# A nanobody against a RinA-family phage regulator

An arginine ringed by polar and aromatic nanobody side chains marks this largely helical site on a RinA-family phage transcriptional regulator from Streptococcus.

Target: MLSKANIVLLDSILSNYRHIPGRIARRKLEIETEHAPTDINRQVTKTNQINRRTEWLVTQFSSDIRIKSLENQQKAVENTLGTLDDDLKDLFYLHWVRGLSEDEIADLQGISKKNLNKKIVRILEIFAFEMGITS

Starting nanobody: QVQLQESGGGLVQAGGSLRLSCAASGSTSDIIDIGWYRQAPGKQRELVAHSVDEDWSIYADSVKGRFTISRDNAKNTVYLQMNSLKPEDTAVYYCNAFTYSPDEGPRNYWGQGTQVTVSS

In silico complex, binder last:
Amino acid sequence: MLSKANIVLLDSILSNYRHIPGRIARRKLEIETEHAPTDINRQVTKTNQINRRTEWLVTQFSSDIRIKSLENQQKAVENTLGTLDDDLKDLFYLHWVRGLSEDEIADLQGISKKNLNKKIVRILEIFAFEMGITS
Amino acid sequence: QVQLQESGGGLVQAGGSLRLSCAASGSTSDIIDIGWYRQAPGKQRELVAHSVDEDWSIYADSVKGRFTISRDNAKNTVYLQMNSLKPEDTAVYYCNAFTYSPDEGPRNYWGQGTQVTVSS
């Protein structure tokens, strides 16, 4: 059983998952500008310095804790979607992406609100597993 | 910004068929999904069918198996094939585009609506 804190966290990630690529790009730009060379002329004029900067940036991106966290979130959402059957995949989109009310979704799918809530919890349990979160 | 032009509504007898069209123009690359809502008199507007991806469409349970949404990406047009029509399908059908851009965030764009009337 998921804790209330974990449910809030997972719900927030799913609601914002389509923004993850932009957040990764923004973080990469922050790393590039925060660590800009102090002597640009020296670094730009030498091919070996350009290659070392590129290698260093790749190392910074791959080791950055925020980029790793965002990439893990993105992969977990993708894996969750790949696990869902059609009805749960539709529910995921309607609930977290389009933000329809639970009443609207229950009416649309011809199910009770209680059964809808069970399906929402099921998706969150699958996503928690993909995120490596234990209950 | 997206503009939506609807066509294809009308009067049809129960058991009959209609095909609705919605042509999208403007910032069509921002469209996340496009499809159809409907609103019967005295009722709230409800989702009917939306195309999220070429291989992913969402249908209201009441229309599954009878309605089919399809796309012509070359024309930026979405079609709703409505078969085995019932009197309860009578409503104004609205084309809807759900979009996202970094500058504007999420947006909904609506067509003018087209009346579908199914007589018994």

Structures and outcomes here are computed, not measured: each effect reflects how a structure prediction model rates the interface. Residues are numbered sequentially along each chain, not by an antibody scheme.

That arginine is the target's Arg98, met at the outset by the binder's Asp33, Tyr37, Asn96, Phe98 and Asn108. Each trial swaps binder residues in the template, the best design so far.

## Ile58Gln and Phe98Asn

Q: What happens when two hydrophobic residues become amides?

A: Predicted binding is far weaker. In the template, Ile58 of CDR2 lies against the target's Asp90, Tyr93 and Leu94, while Phe98 of CDR3 covers its Val97 and Arg98. The variant has no reliable pose. Lost nonpolar packing is a plausible cause, though either swap could be responsible.

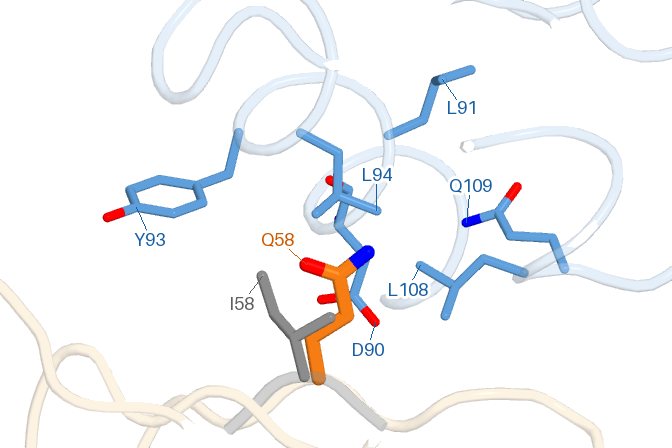
Ile58Gln overlaid on the template's pose near target Asp90, Tyr93 and Leu94, with the old side chain gray, the new one orange and target residues blue. These views use one predicted model apiece and draw its polar contacts as dashes; the description keeps to bonds found in a majority of the models.

## Asp33Gln and Ile58Leu

Q: How do a neutral residue at 33 and an isomer at 58 fare?

A: The design is much less likely to bind, by the model. Asp33 of CDR1 forms a salt bridge with the target's Arg98 and both hydrogen-bonds to and rests against its Tyr93. Glutamine cannot supply that charge, and leucine branches differently from isoleucine. The model cannot place the variant confidently, so these explanations are inferences.

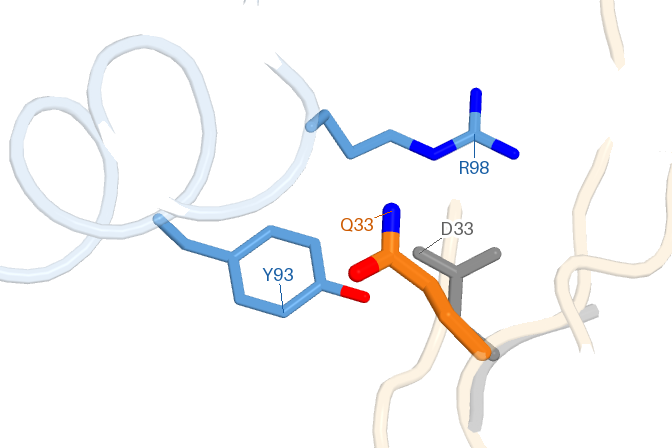
Asp33Gln overlaid on the template's pose, beside target Tyr93 and Arg98.

## Ser57Ile and Phe98Tyr

Q: What comes of extra bulk at 57 and a hydroxyl at 98?

A: The pair is predicted to be deleterious. Ser57 of CDR2 only grazes the target's Asp90, whereas Phe98 sits squarely in the interface. No dependable pose emerges to show which swap hurts.

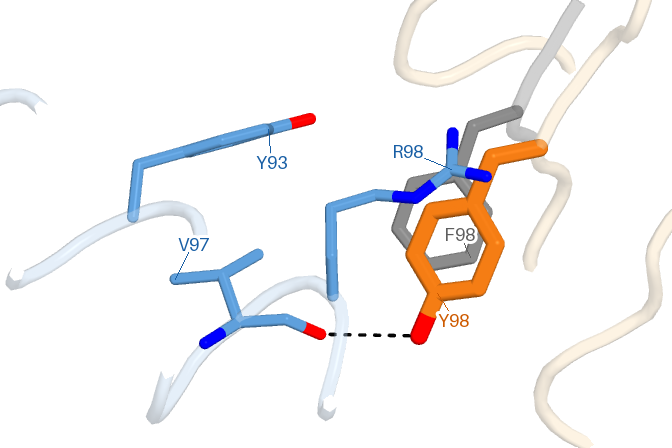
Phe98Tyr with target Tyr93, Val97 and Arg98.

## Pro102Glu

Q: What does an acid at this CDR3 position do?

A: Predicted binding is stronger, and Glu102 enters the template. Proline makes no consistent contact, and glutamate merely brushes the target's Gly22, which hardly explains the gain. A negative charge may suit this arginine-rich helix, or the loop may benefit from losing proline's rigidity.

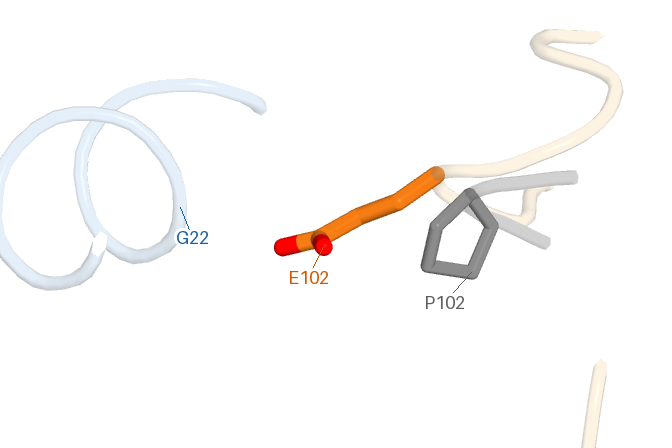
Pro102Glu beside target Gly22.

## Asp33Pro and Ile58Leu

Q: How does proline at 33 fare alongside leucine at 58?

A: The model rates binding as far less likely and settles on no clear pose. Proline can reproduce neither Asp33's salt bridge to target Arg98 nor its side-chain hydrogen bond to target Tyr93. Leu58 is present again, so the blame cannot be divided.

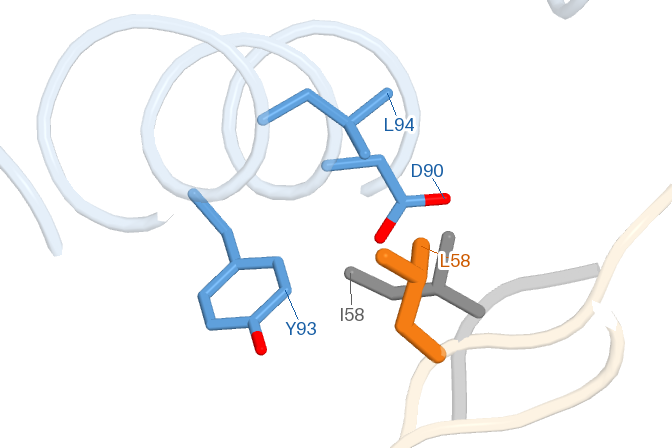
Ile58Leu with target Asp90, Tyr93 and Leu94.

## Phe98Asp and Tyr100Thr

Q: What if two CDR3 rings become small polar residues?

A: Predicted binding is weaker. Asp98 forms salt bridges with the target's Arg18 and Arg98, and binder His50 gains packing. However, Phe98's cover over target Val97 disappears, and Thr100 loses the hydrogen bond and packing that tyrosine made with target His19. The new charge pairs apparently do not repay the loss of the rings.

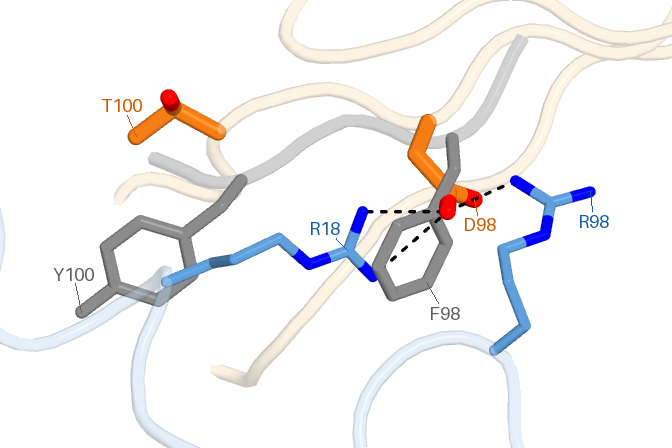
Phe98Asp and Tyr100Thr near target Arg18 and Arg98, with the old binder overlaid on the new pose.

## Phe98Leu and Tyr100Arg

Q: And if those rings become leucine and arginine?

A: This pair is predicted to be deleterious. Leu98 still lies against target Arg98 but leaves Val97. Arg100 hydrogen-bonds to the backbone of target Ser15 and Val97 and stays against His19. Meanwhile, framework Ala60 and Asp61 lose their hold on target Leu108, suggesting a shifted binder that trades one edge of the interface for another.

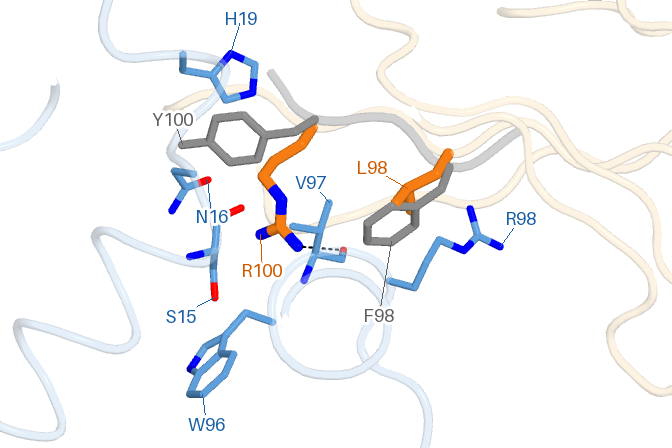
Tyr100Arg and Phe98Leu near target Ser15, His19, Val97 and Arg98, with the old binder overlaid on the new pose.

## Val52Ile and Pro106Asp

Q: What follows from a larger residue at 52 and an acid at 106?

A: The design is more likely to bind, by the model, and both swaps join the template. Ile52 of CDR2 rests on the target's Tyr93, as valine did. In CDR3, Asp106 forms a salt bridge with target Arg18 where proline had no lasting contact. The bridge is the more visible change, but neither swap is tested alone.

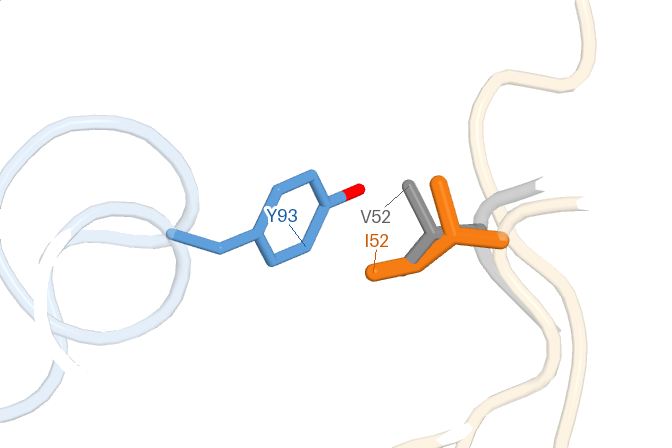
Val52Ile beside target Tyr93.

## Ile52Val and Phe98Tyr

Q: What if 52 returns to valine while 98 becomes tyrosine?

A: Predicted binding is weaker. Val52 still meets target Tyr93. Tyr98 keeps contact with target Arg98 but exchanges packing on Val97 for a hydrogen bond to its backbone. Both trials containing Tyr98 fall short, hinting that the hydroxyl is unwelcome, although each includes a second swap.

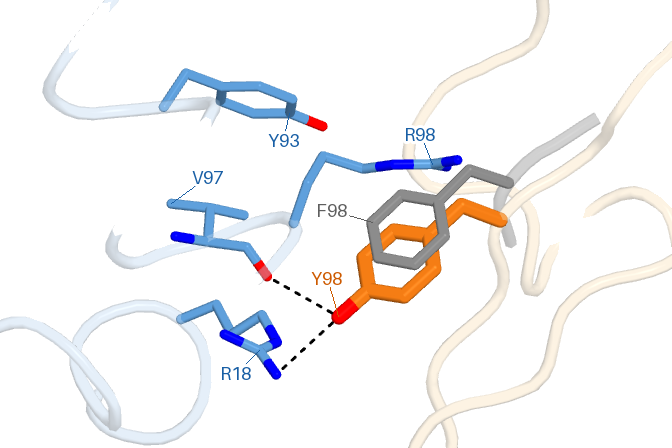
Phe98Tyr among target Arg18, Tyr93, Val97 and Arg98.

## Phe98Val

Q: What does a small hydrophobic residue at 98 do on its own?

A: The swap is predicted to be strongly deleterious. Valine scarcely reaches target Arg98 and misses Val97. Farther away, binder Leu47 and Asp61 lose packing on target Leu108 and Gln109, respectively. This single swap suggests that hydrophobicity is not enough, and that the phenyl ring's reach helps seat the whole binder.

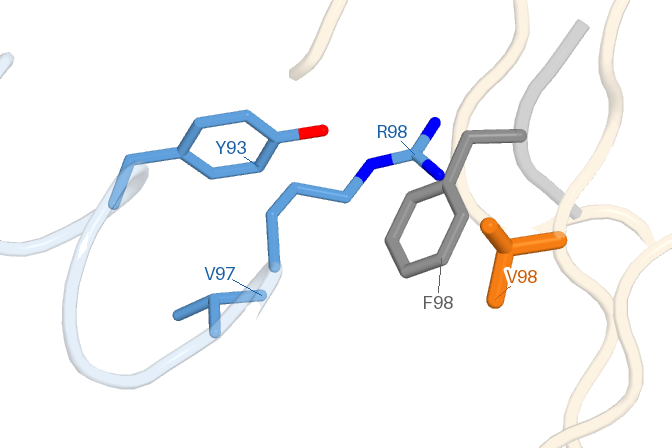
Phe98Val with target Tyr93, Val97 and Arg98.

## Trp56Phe and Asp106Gly

Q: How do a smaller ring at 56 and glycine at 106 fare?

A: Binding becomes much less likely in the model, with no trustworthy pose. Trp56 of CDR2 lies on the target's Lys89 and Tyr93 and hydrogen-bonds to its Asp90. Phenylalanine lacks the indole's hydrogen-bond donor, and glycine cannot bridge to target Arg18. Either loss could matter.

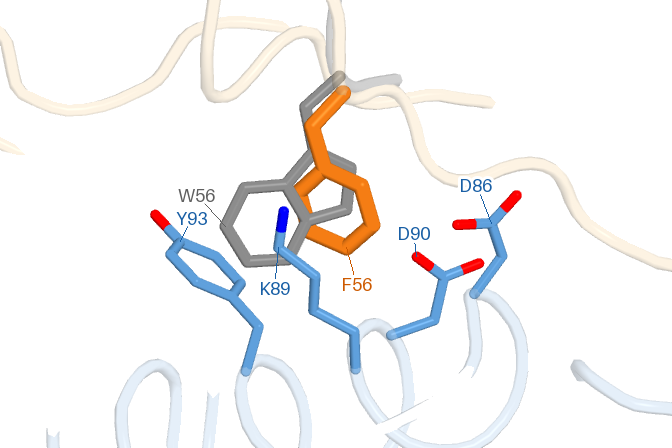
Trp56Phe overlaid on the template's pose near target Lys89, Asp90 and Tyr93.

## Asp33Phe and Tyr100Arg

Q: What happens with a ring at 33 and a positive charge at 100?

A: Predicted binding is far weaker, and the pose is uncertain. The swaps remove the acid paired with target Arg98 and the ring against target His19. They also make the binder more positive opposite a basic surface, which may add to the cost.

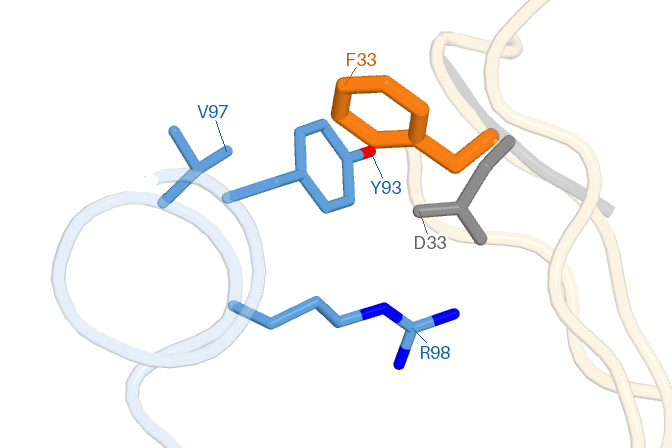
Asp33Phe overlaid on the template's pose near target Tyr93, Val97 and Arg98.

## Asp33Glu and Ile58Phe

Q: What if 33 and 58 both grow but keep their chemical character?

A: The combination is predicted to be highly deleterious, and no convincing pose results. Glutamate keeps the charge but is a carbon longer, while phenylalanine is bulkier than isoleucine. Both original residues touch target Tyr93, so the fit around it may leave little room.

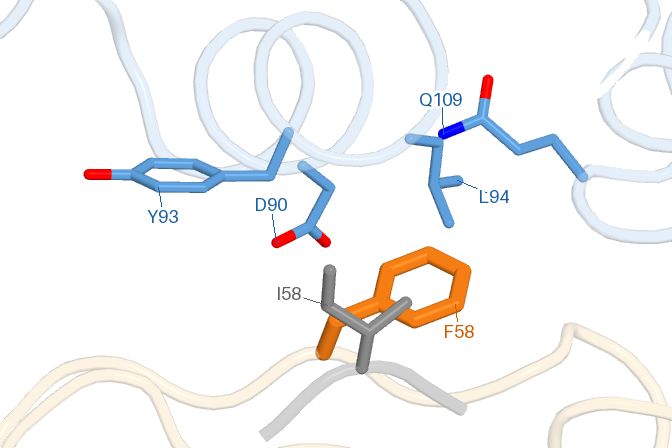
Ile58Phe with target Asp90, Tyr93, Leu94 and Gln109.

## Tyr100Phe and Ser101Thr

Q: What comes of removing a hydroxyl at 100 and adding a methyl at 101?

A: The model finds this design more likely to bind, and it becomes the template. Phe100 gives up tyrosine's hydrogen bond to target His19 but lies against both His19 and Arg18. Binder Glu102 now hydrogen-bonds to His19 instead. Thr101, like serine, makes no stable contact, though it could influence the loop's shape and share the credit.

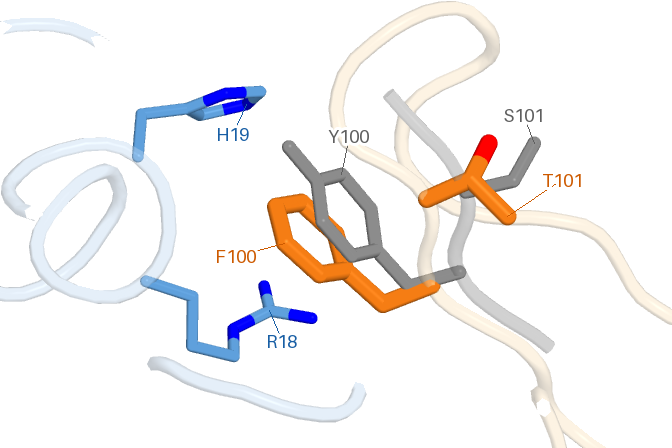
Tyr100Phe and Ser101Thr near target Arg18 and His19.

## Ile58Tyr and Glu102Gln

Q: How do tyrosine at 58 and an amide at 102 fare?

A: Predicted binding is weaker. In this template, Glu102 forms a salt bridge with target Arg26 and a hydrogen bond to His19. Gln102 loses both, keeping only its packing on target Gly22. Tyr58 retains isoleucine's partners, but binder Trp56 loses its hydrogen bond to target Asp90, which gains a salt bridge with binder Lys64. Lost charge and added bulk may both contribute.

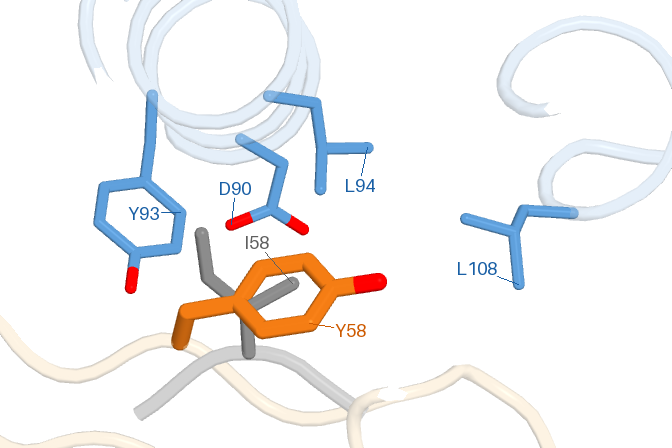
Ile58Tyr with target Asp90, Tyr93, Leu94 and Leu108.

## Ile32Leu and Asp103Glu

Q: What do conservative swaps in CDR1 and CDR3 do?

A: They are predicted to be about neutral, so the template stays. Leu32 skims target Arg18 and Tyr93, as isoleucine does, and also grazes Val97. Neither acid at 103 holds a contact. Such peripheral positions seem to tolerate small changes.

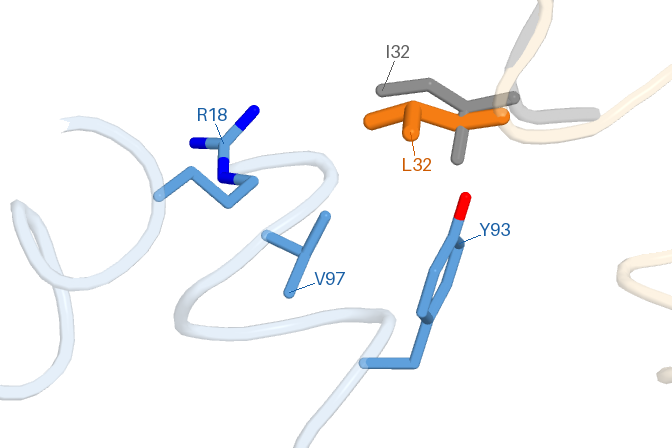
Ile32Leu near target Arg18, Tyr93 and Val97.

## The resulting design

The best design carries Val52Ile, Tyr100Phe, Ser101Thr, Pro102Glu and Pro106Asp. Its modelled interface is confident, and its predicted binding is far stronger than the starting nanobody's.

Final nanobody: QVQLQESGGGLVQAGGSLRLSCAASGSTSDIIDIGWYRQAPGKQRELVAHSIDEDWSIYADSVKGRFTISRDNAKNTVYLQMNSLKPEDTAVYYCNAFTFTEDEGDRNYWGQGTQVTVSS

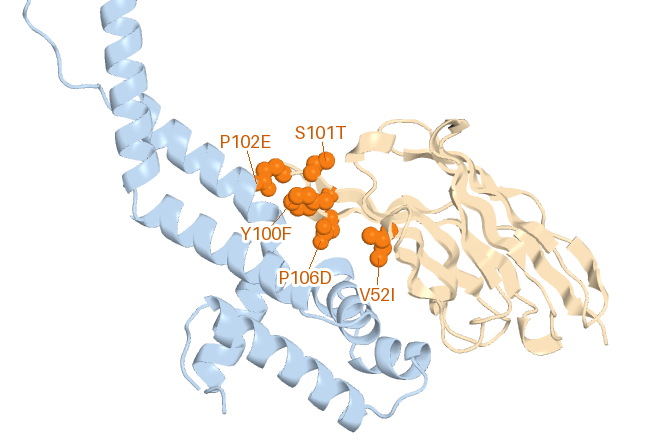
The whole final complex, with the target pale blue, the binder pale orange and side chains that differ from the start as orange spheres.

## What this target wants

The predictions favor a core built around the target's Tyr93 and Arg98. The binder supplies a short acid at 33, phenylalanine at 98, tryptophan at 56 and branched hydrophobic residues at 52 and 58. Its His50, Asn96 and Asn108 hydrogen-bond to target Arg98, while framework Leu47, Ala60 and Asp61 hold target Leu108. Those six positions are not themselves varied.

Along the target's basic helix, the predictions favor CDR3 acids at 102 and 106, facing Arg26 and Arg18, and a phenyl ring at 100 against Arg18 and His19.

They disfavor shrinking Phe98 or making it polar, even in exchange for salt bridges. Designs that replace Asp33, Trp56 or Ile58, neutralize the acid at 102 or 106, or drop the ring at 100 also have weaker predicted binding, though that evidence comes from paired swaps.